Client: Which surface of the target does this minibinder cover?

Consultant: The target is a DUF1330 domain-containing protein. A binder strand slots between two of its strands, pairing with both backbones, while two binder helices cover the neighbouring helical surface.

Client: Here is the target sequence: MTAKIPEEGIEKFNEYESHVLPLLHEHGAKMERRLQSPDRLIEIHIIWFPSSQSFENYCTDPRRNEHIYLLVESGAEIELRVMKDLK

And the starting binder: DEEGFYVVLIMRKLRKFSPEEREARRIMSEAAREYRRFRERAERASGRSARKTRRAARILTKFFYAFQRARKNGKFDLDFVRRLLREMQRVISQ

Predicted structure:
Amino acid sequence: MTAKIPEEGIEKFNEYESHVLPLLHEHGAKMERRLQSPDRLIEIHIIWFPSSQSFENYCTDPRRNEHIYLLVESGAEIELRVMKDLK
Amino acid sequence: DEEGFYVVLIMRKLRKFSPEEREARRIMSEAAREYRRFRERAERASGRSARKTRRAARILTKFFYAFQRARKNGKFDLDFVRRLLREMQRVISQ
């Protein structure tokens, strides 16, 4: 009963990423790391943003937001942490 | 003058959802699809539509992250998600 749900969610998640990750560079952001667990069920992104305004502009970009339905429908859970570089 | 910073996103794909969470996700999807339809219309429209599009995007962004936090705390308030859908619809219709 569960096998089809994993496949569909992954496809929608990947489609979401294909639309929104290219927008990062337009906001001056850089994808430092894009990591995936061996079972492909967890992704970790480490993204540098030059300022709080740049991050807010990316988050509220109309082009990014028009694809949020894909992320919601994928069933992905997102946890976001703001981090400081410890050198 | 701000220094740059890092955002770490941890995204877990695939898990089972309670009936309440399934309904909340359905409502959130409806709001997100309403925004997408509005944006498609607004691309043919004036600069006032551009301001409404960005305002609606801010609402959707705020709603999405509030939705994620509510689920993490173990409580789901369907009235909260319904109110945000209505707010999205209100902004789009103005």
């Amino acid at each position: 009963m569960t096998a089809k749900i994993p496949e569909e969610g992954i496809e929608k998640f990947n489609e979401y990423e294909s639309h929104v990750l290219p927008l990062l560079h337009e906001h001056g952001a850089k994808m430092e790391r894009r990591l995936q667990s061996p079972d492909r069920l967890i992704e970790i992104h480490i993204i540098w943003f030059p300022s709080s305004q740049s991050f807010e502009n990316y988050c509220t970009d109309p082009r990014r937001n028009e694809h949020i339905y894909l992320l919601v429908e994928s069933g992905a859970e997102i946890e976001l942490r703001v981090m400081k570089d410890l050198k | 003058d701000e220094e740059g910073f890092y955002v770490v996103l941890i995204m877990r794909k695939l898990r089972k959802f309670s009936p309440e969470e399934r309904e909340a996700r359905r409502i959130m999807s409806e709001a997100a699809r309403e925004y997408r339809r509005f944006r498609e219309r607004a691309e043919r429209a004036s600069g006032r539509s551009a301001r409404k599009t960005r305002r609606a995007a801010r609402i959707l962004t705020k709603f999405f992250y509030a939705f994620q936090r509510a689920r993490k705390n173990g409580k789901f308030d369907l009235d909260f998600v319904r109110r945000l859908l209505r707010e999205m619809q209100r902004v789009i219709s103005q």

Consultant: Every structure and binding outcome we discuss is computed rather than measured.

Client: If the binder swaps Phe5Leu/Arg12Met were made, would binding suffer?

Consultant: Yes, predicted binding suffers. Both strand positions keep their backbone hydrogen bonds, to target Phe49 and Glu77 respectively. Leu5 loses contact with target Phe55, and Met12 removes a positive charge beside an acidic stretch of the target. Either could matter. The start remains the parent sequence, the best design so far, on which each mutant is built.

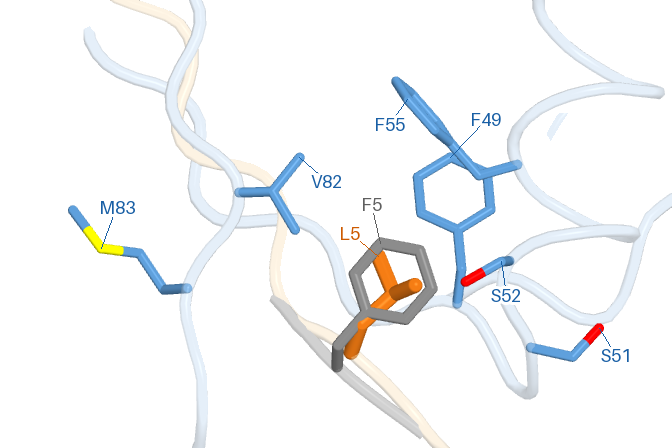
Phe5Leu near target Phe49, Phe55 and Val82, with the old side chain gray, the new one orange and target residues blue. The close-ups each come from a single predicted structure, whose polar contacts are dashed; the description keeps to bonds found in a majority of the models.

Client: Does Phe5Ile/Met11Tyr hurt or help?

Consultant: It helps, by prediction, and becomes the parent sequence. Tyr11 keeps methionine's contacts with target Phe13, Glu43, His45 and Ile78 and also reaches Leu71. Ile5 retains its backbone pairing but packs less than phenylalanine. Fuller packing at position 11 may contribute, though neither swap is isolated.

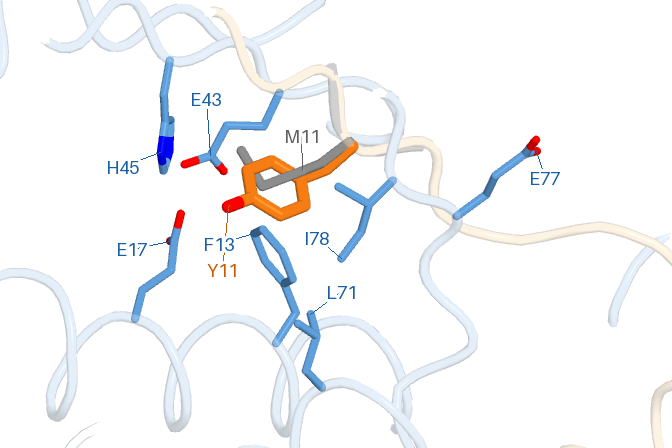
Met11Tyr among target Phe13, His45, Leu71 and Ile78.

Client: Verdict on Val8Ile/Tyr65Phe?

Consultant: Strongly beneficial in the predictions, so both carry forward. On the strand, the longer Ile8 touches target Ile46 as well as Met83. In the second helix, Phe65 gives up tyrosine's hydrogen bond to target Arg64 and contact with Leu80, settling against Phe55 and Cys59. Both swaps plausibly improve the hydrophobic fit.

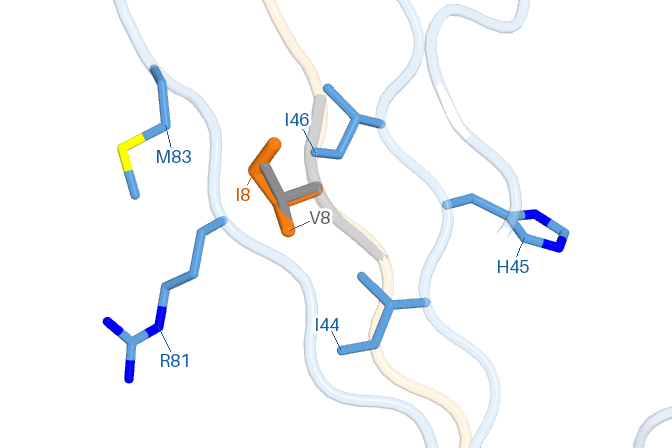
Val8Ile beside target Ile46 and Met83.

Client: Would Arg12Tyr/Arg25Tyr be worth keeping?

Consultant: No, predicted binding declines sharply. In the parent sequence, Arg12 forms a salt bridge with target Glu79; tyrosine substitutes a hydrogen bond and packing. In the first helix, Tyr25 still bonds to the target backbone, at Val72 and Glu73 instead of Val72 and Ala76. The new contacts may not repay the lost charge pairing.

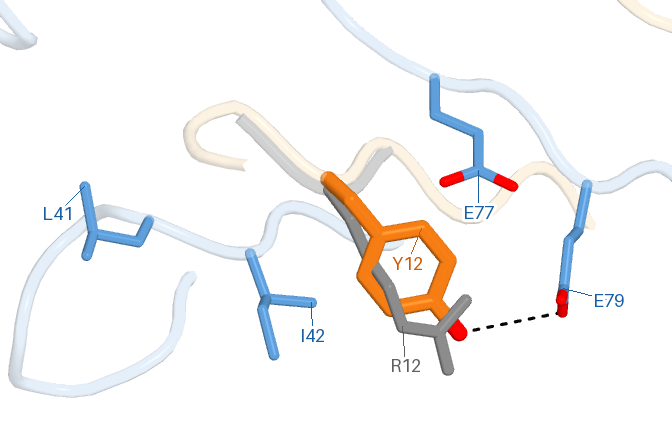
Arg12Tyr near target Ile42, Glu77 and Glu79.

Client: What would you expect from Leu14Met/Gln68Glu?

Consultant: Expect weaker binding. Loop residue Leu14 rests on target Pro6 and Leu41, and methionine loses both. Gln68, in the second helix, hydrogen-bonds to the backbone of target Ile78 and Leu80. Those bonds vanish too, probably because glutamate cannot donate hydrogen bonds as an amide does.

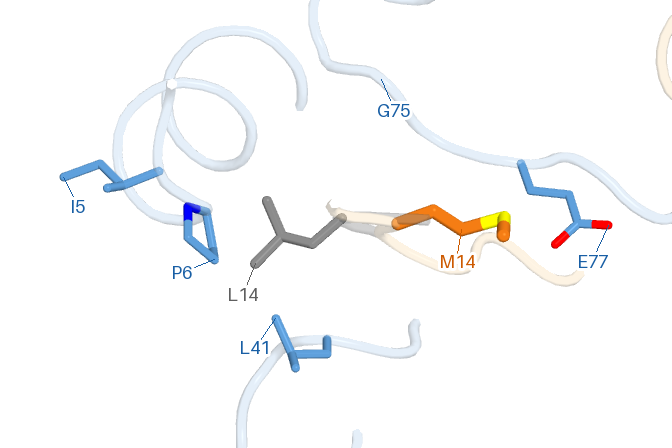
Leu14Met with target Pro6, Leu41 and Gly75.

Client: Would binding suffer with Ile10Leu/Tyr11Lys/Ala57Met?

Consultant: Yes, severely in the predictions, which give no reliable bound arrangement. In the parent sequence, Ile10 touches target Ile44 and Glu79, Tyr11 occupies a largely hydrophobic site, and Ala57 in the second helix lies against target Asn65. Burying lysine's charge or crowding position 57 could be responsible, but that is inference from the old contacts.

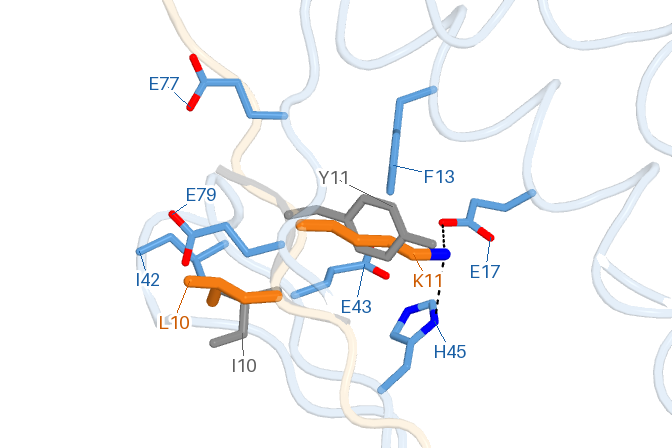
Tyr11Lys and Ile10Leu near target Phe13, Glu43, His45 and Glu79.

Client: Say whether Ser29Asp/Arg33Ala hurts or helps.

Consultant: It hurts predicted binding badly. These first-helix residues both hold target Glu73, Ser29 by a hydrogen bond and Arg33 by a salt bridge, and the arginine also lies against target Tyr69. Ala33 makes no lasting contact, while Asp29 only grazes target Val72. Removing a positive charge and adding a negative one likely suits this acidic spot poorly.

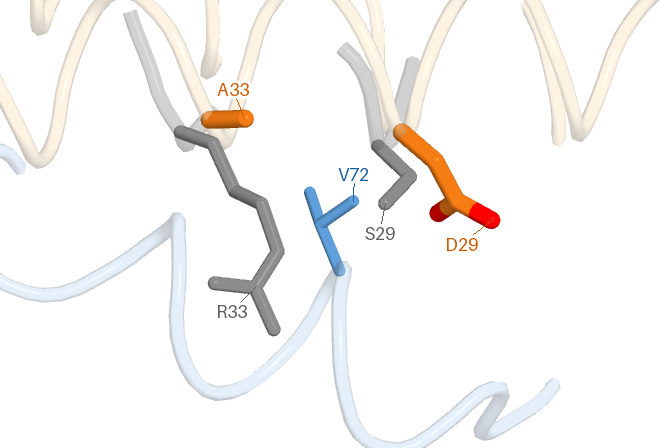
Ser29Asp/Arg33Ala near target Val72, with the old binder laid onto the new pose.

Client: Your verdict on Arg33Glu/Phe64Tyr?

Consultant: Highly detrimental, as modelled, and the binder's placement becomes uncertain. Glu33 reverses the charge that pairs with target Glu73. Tyr64 adds a hydroxyl where the second helix meets hydrophobic target Ile78 and Leu80. Repulsion and a buried polar group are both plausible causes.

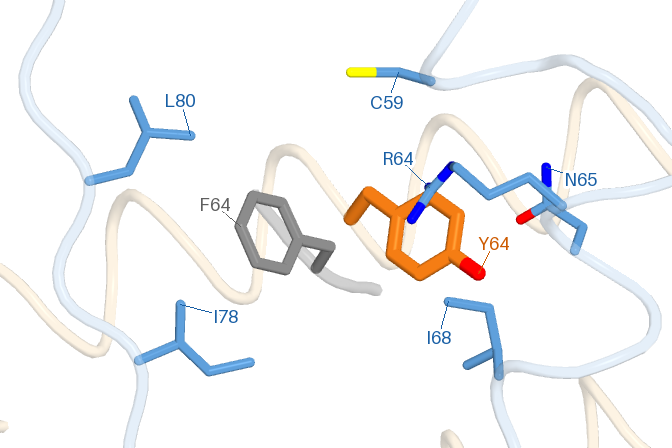
Phe64Tyr laid onto the earlier design's pose, near target Ile68, Ile78 and Leu80.

Client: If Ala32Leu/Arg39Val were adopted, would it be worth keeping?

Consultant: No, computed binding falls steeply, leaving no trustworthy complex to inspect. In the parent's first helix, Ala32 sits against target Ile68 and Tyr69, where leucine may not fit. Arg39 touches target Pro62 and pairs with Glu66. Valine cannot supply that charge and is generally less comfortable in a helix.

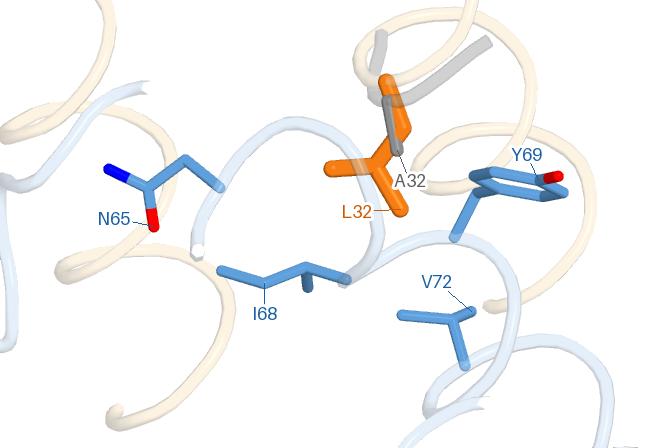
Ala32Leu beside target Ile68, Tyr69 and Val72.

Client: What should I expect with Phe17Arg/Arg39Gln?

Consultant: Expect weaker binding, probably. Loop residue Phe17 lies on target Gly75 and Glu77, whereas arginine offers just a hydrogen bond to the Gly75 backbone. Gln39 still touches target Glu66, but without a salt bridge. The cost may come from lost ring packing, lost charge pairing or both.

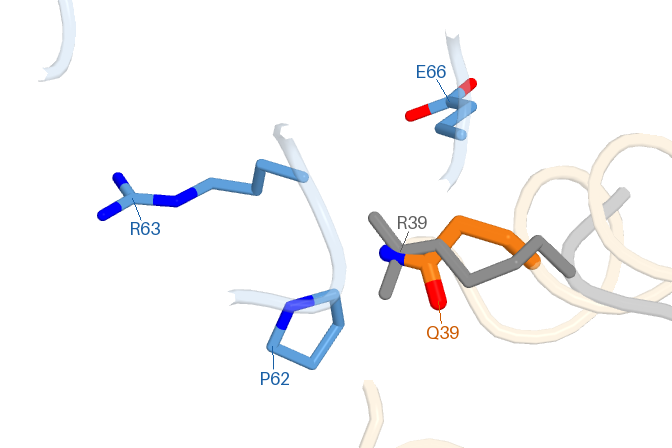
Arg39Gln near target Pro62, Arg63 and Glu66.

Client: If Tyr6Arg/Lys13Phe/Leu14Gly were made, would binding suffer?

Consultant: No, predicted binding actually improves, and this mutant becomes the parent sequence. On the strand, Arg6 stays against target Trp48 and turns packing on Glu32 and Asp85 into salt bridges. In the loop, binder Phe13 gives up lysine's salt bridge to target Glu43 but gains target Gly9, Ile10 and Ala76. Gly14 surrenders leucine's packing. The new charge pairs and ring contacts seem to outweigh the losses, though the credit cannot be divided.

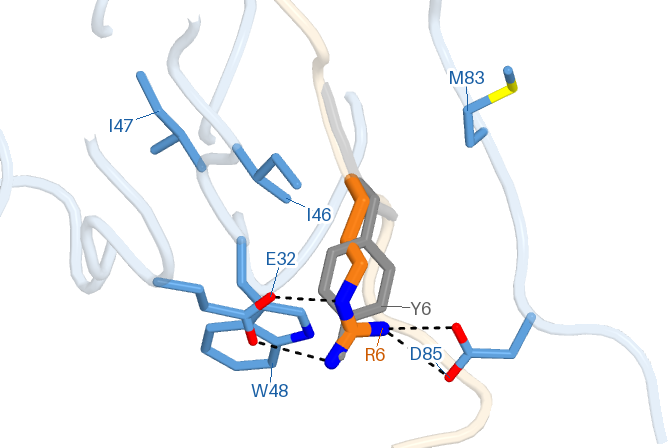
Tyr6Arg beside target Glu32, Trp48 and Asp85.

Client: Does Gly4Pro/Arg25Tyr/Met28Leu hurt or help?

Consultant: Neither, by prediction, so the parent sequence stays. Pro4, just before the strand, adds packing on target Trp48 and Pro50. Tyr25 keeps the bond to the target's Ala76 backbone and adds Val72 and Gly75, while Leu28 touches target Val72 as methionine does. Losses elsewhere, including binder Arg12's salt bridge, may cancel the gains.

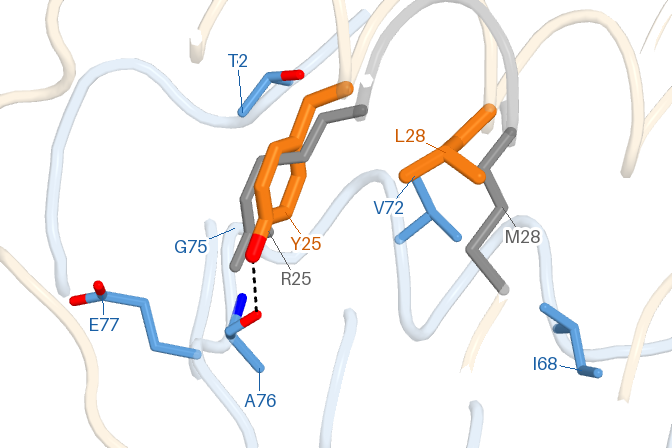
Arg25Tyr and Met28Leu near target Val72, Gly75 and Ala76.

Client: Verdict on Ile5Leu/Arg25Tyr?

Consultant: Neutral in the predictions, and not carried forward. Leu5 keeps the backbone pairing and trades packing on target Phe55 for Phe49 and Ser52. Tyr25 again lies on target Val72 and Gly75. Since both are tolerated here, the earlier setbacks involving them more likely trace to replacing binder Arg12.

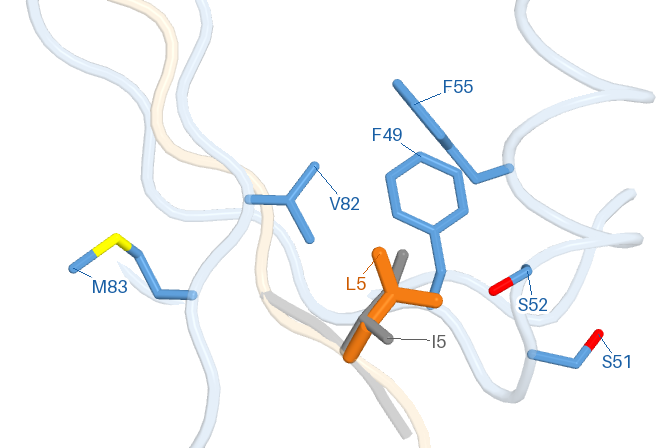
Ile5Leu among target Phe49, Ser52, Phe55 and Val82.

Client: Is Arg12Tyr/Glu21Gln/Ala57Gly worth adopting?

Consultant: No, modelled binding declines. Tyr12 lies against target Ile42, Glu77 and Glu79 but forfeits the salt bridge. Position 21 has no lasting target contact either way. Gly57 loosens the contact with target Asn65 and may destabilize its helix. Losing Arg12 is again a suspect, though never tested alone.

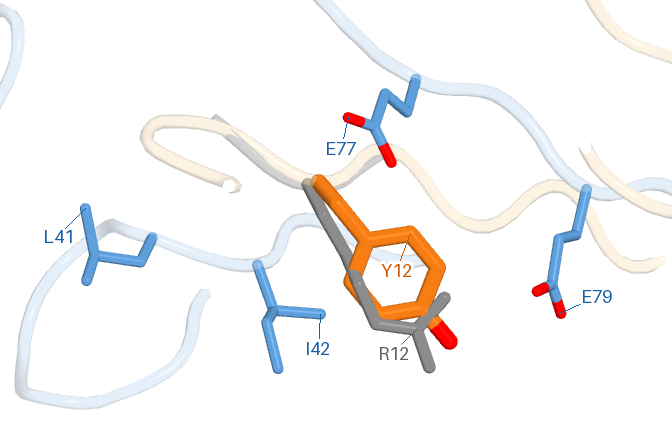
Arg12Tyr beside target Leu41, Ile42, Glu77 and Glu79.

Client: What would you expect if Gly4Ile/Tyr11Val/Tyr35Asp were applied?

Consultant: Expect much weaker binding. Ile4 gains target Trp48 and Pro50, but the short Val11 retains side-chain contact only with target Phe13 and Ile78. In the first helix, Tyr35 bonds to the backbone of target Pro62 and covers Asn65 and Glu66; aspartate scarcely reaches Asn65. An underfilled site and an acid near target Glu66 could both contribute.

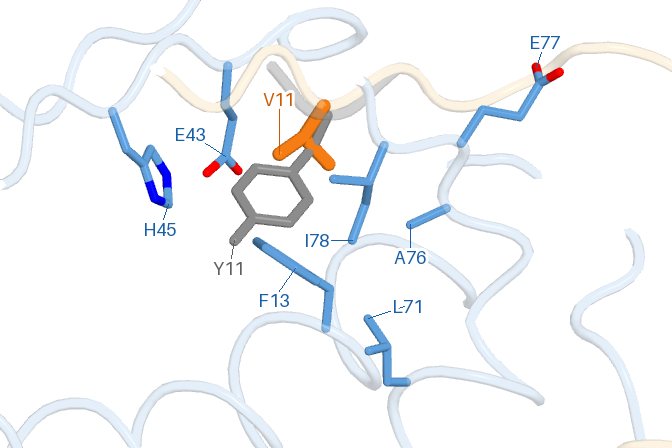
Tyr11Val among target Phe13, His45, Leu71 and Ile78.

Client: Would Arg33Gly/Arg36Gly make binding suffer?

Consultant: Yes, predicted binding suffers greatly. Both arginines rest on target Tyr69, and Arg33 also pairs with target Glu73. The glycines keep none of this, and binder Ser29 loses its hydrogen bond to that glutamate. Two glycines may also loosen the first helix.

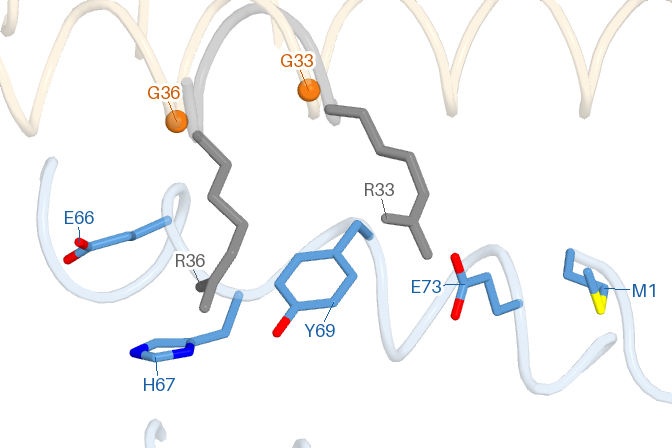
Arg33Gly/Arg36Gly near target Glu66, Tyr69 and Glu73.

Client: Say whether Tyr11Leu/Tyr35Phe hurts or helps.

Consultant: Neither; computed binding holds steady and the parent sequence stands. Leu11 keeps target Phe13, Glu43, His45 and Ile78, though not Leu71 or Ala76. Phe35 loses its hydrogen bond but covers target Pro62, Asn65 and Glu66. This suggests that adequate hydrophobic bulk matters more than either hydroxyl.

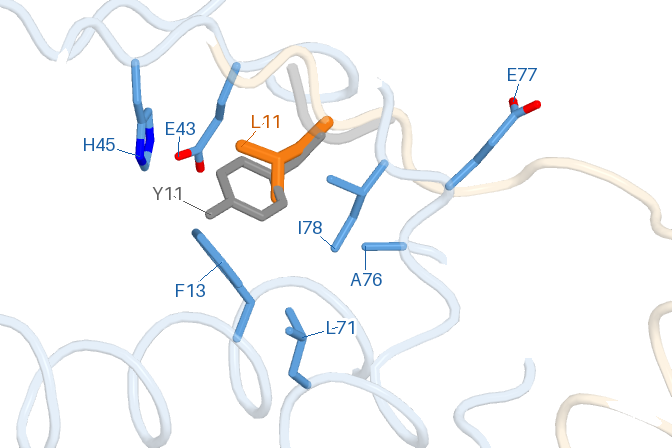
Tyr11Leu among target Phe13, Glu43, His45 and Ile78.

Client: Which design comes out best overall?

Consultant: The one carrying Phe5Ile/Tyr6Arg/Val8Ile/Met11Tyr/Lys13Phe/Leu14Gly/Tyr65Phe. It is predicted to bind far better than the start, with a confidently modelled interface.

Its sequence is: DEEGIRVILIYRFGRKFSPEEREARRIMSEAAREYRRFRERAERASGRSARKTRRAARILTKFFFAFQRARKNGKFDLDFVRRLLREMQRVISQ

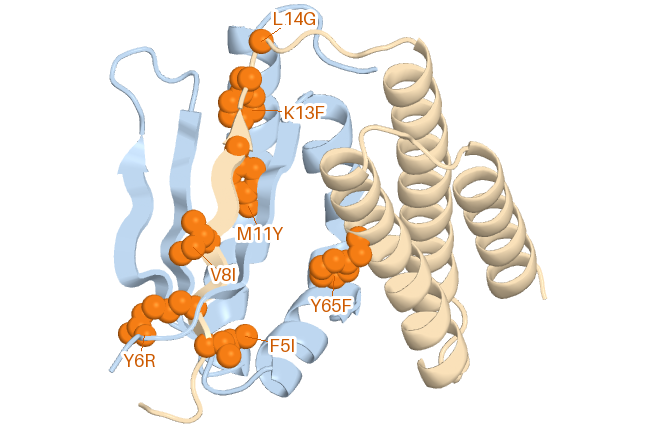
The whole final complex, with the target pale blue, the binder pale orange and side chains that differ from the start as orange spheres.

Client: So what does this target want from a binder?

Consultant: The predictions favor a strand, binder positions 5 to 12, paired with target backbone on both edges. Because swaps come in groups, individual preferences are inferences. Hydrophobic side chains suit much of it: isoleucine or leucine at 5, isoleucine at 8, and tyrosine or leucine at 11, followed by phenylalanine at loop position 13. Arginines suit its ends, with 6 facing target Glu32 and Asp85, and 12 facing target Glu79.

On the first helix, they favor Ser29 and Arg33 for target Glu73, Arg36 for target Tyr69 and Arg39 for target Glu66, with a small residue at 32 and an aromatic ring at 35. On the second, they favor phenylalanines at 64 and 65, alanine at 57 and a hydrogen-bond donor at 68. Binder positions 4, 25 and 28 appear more forgiving.

They argue against acids at binder positions 29, 33, 35 and 68, a charged or short side chain at 11, glycine in the contacting helices, and removing the arginines that pair with the target's glutamates.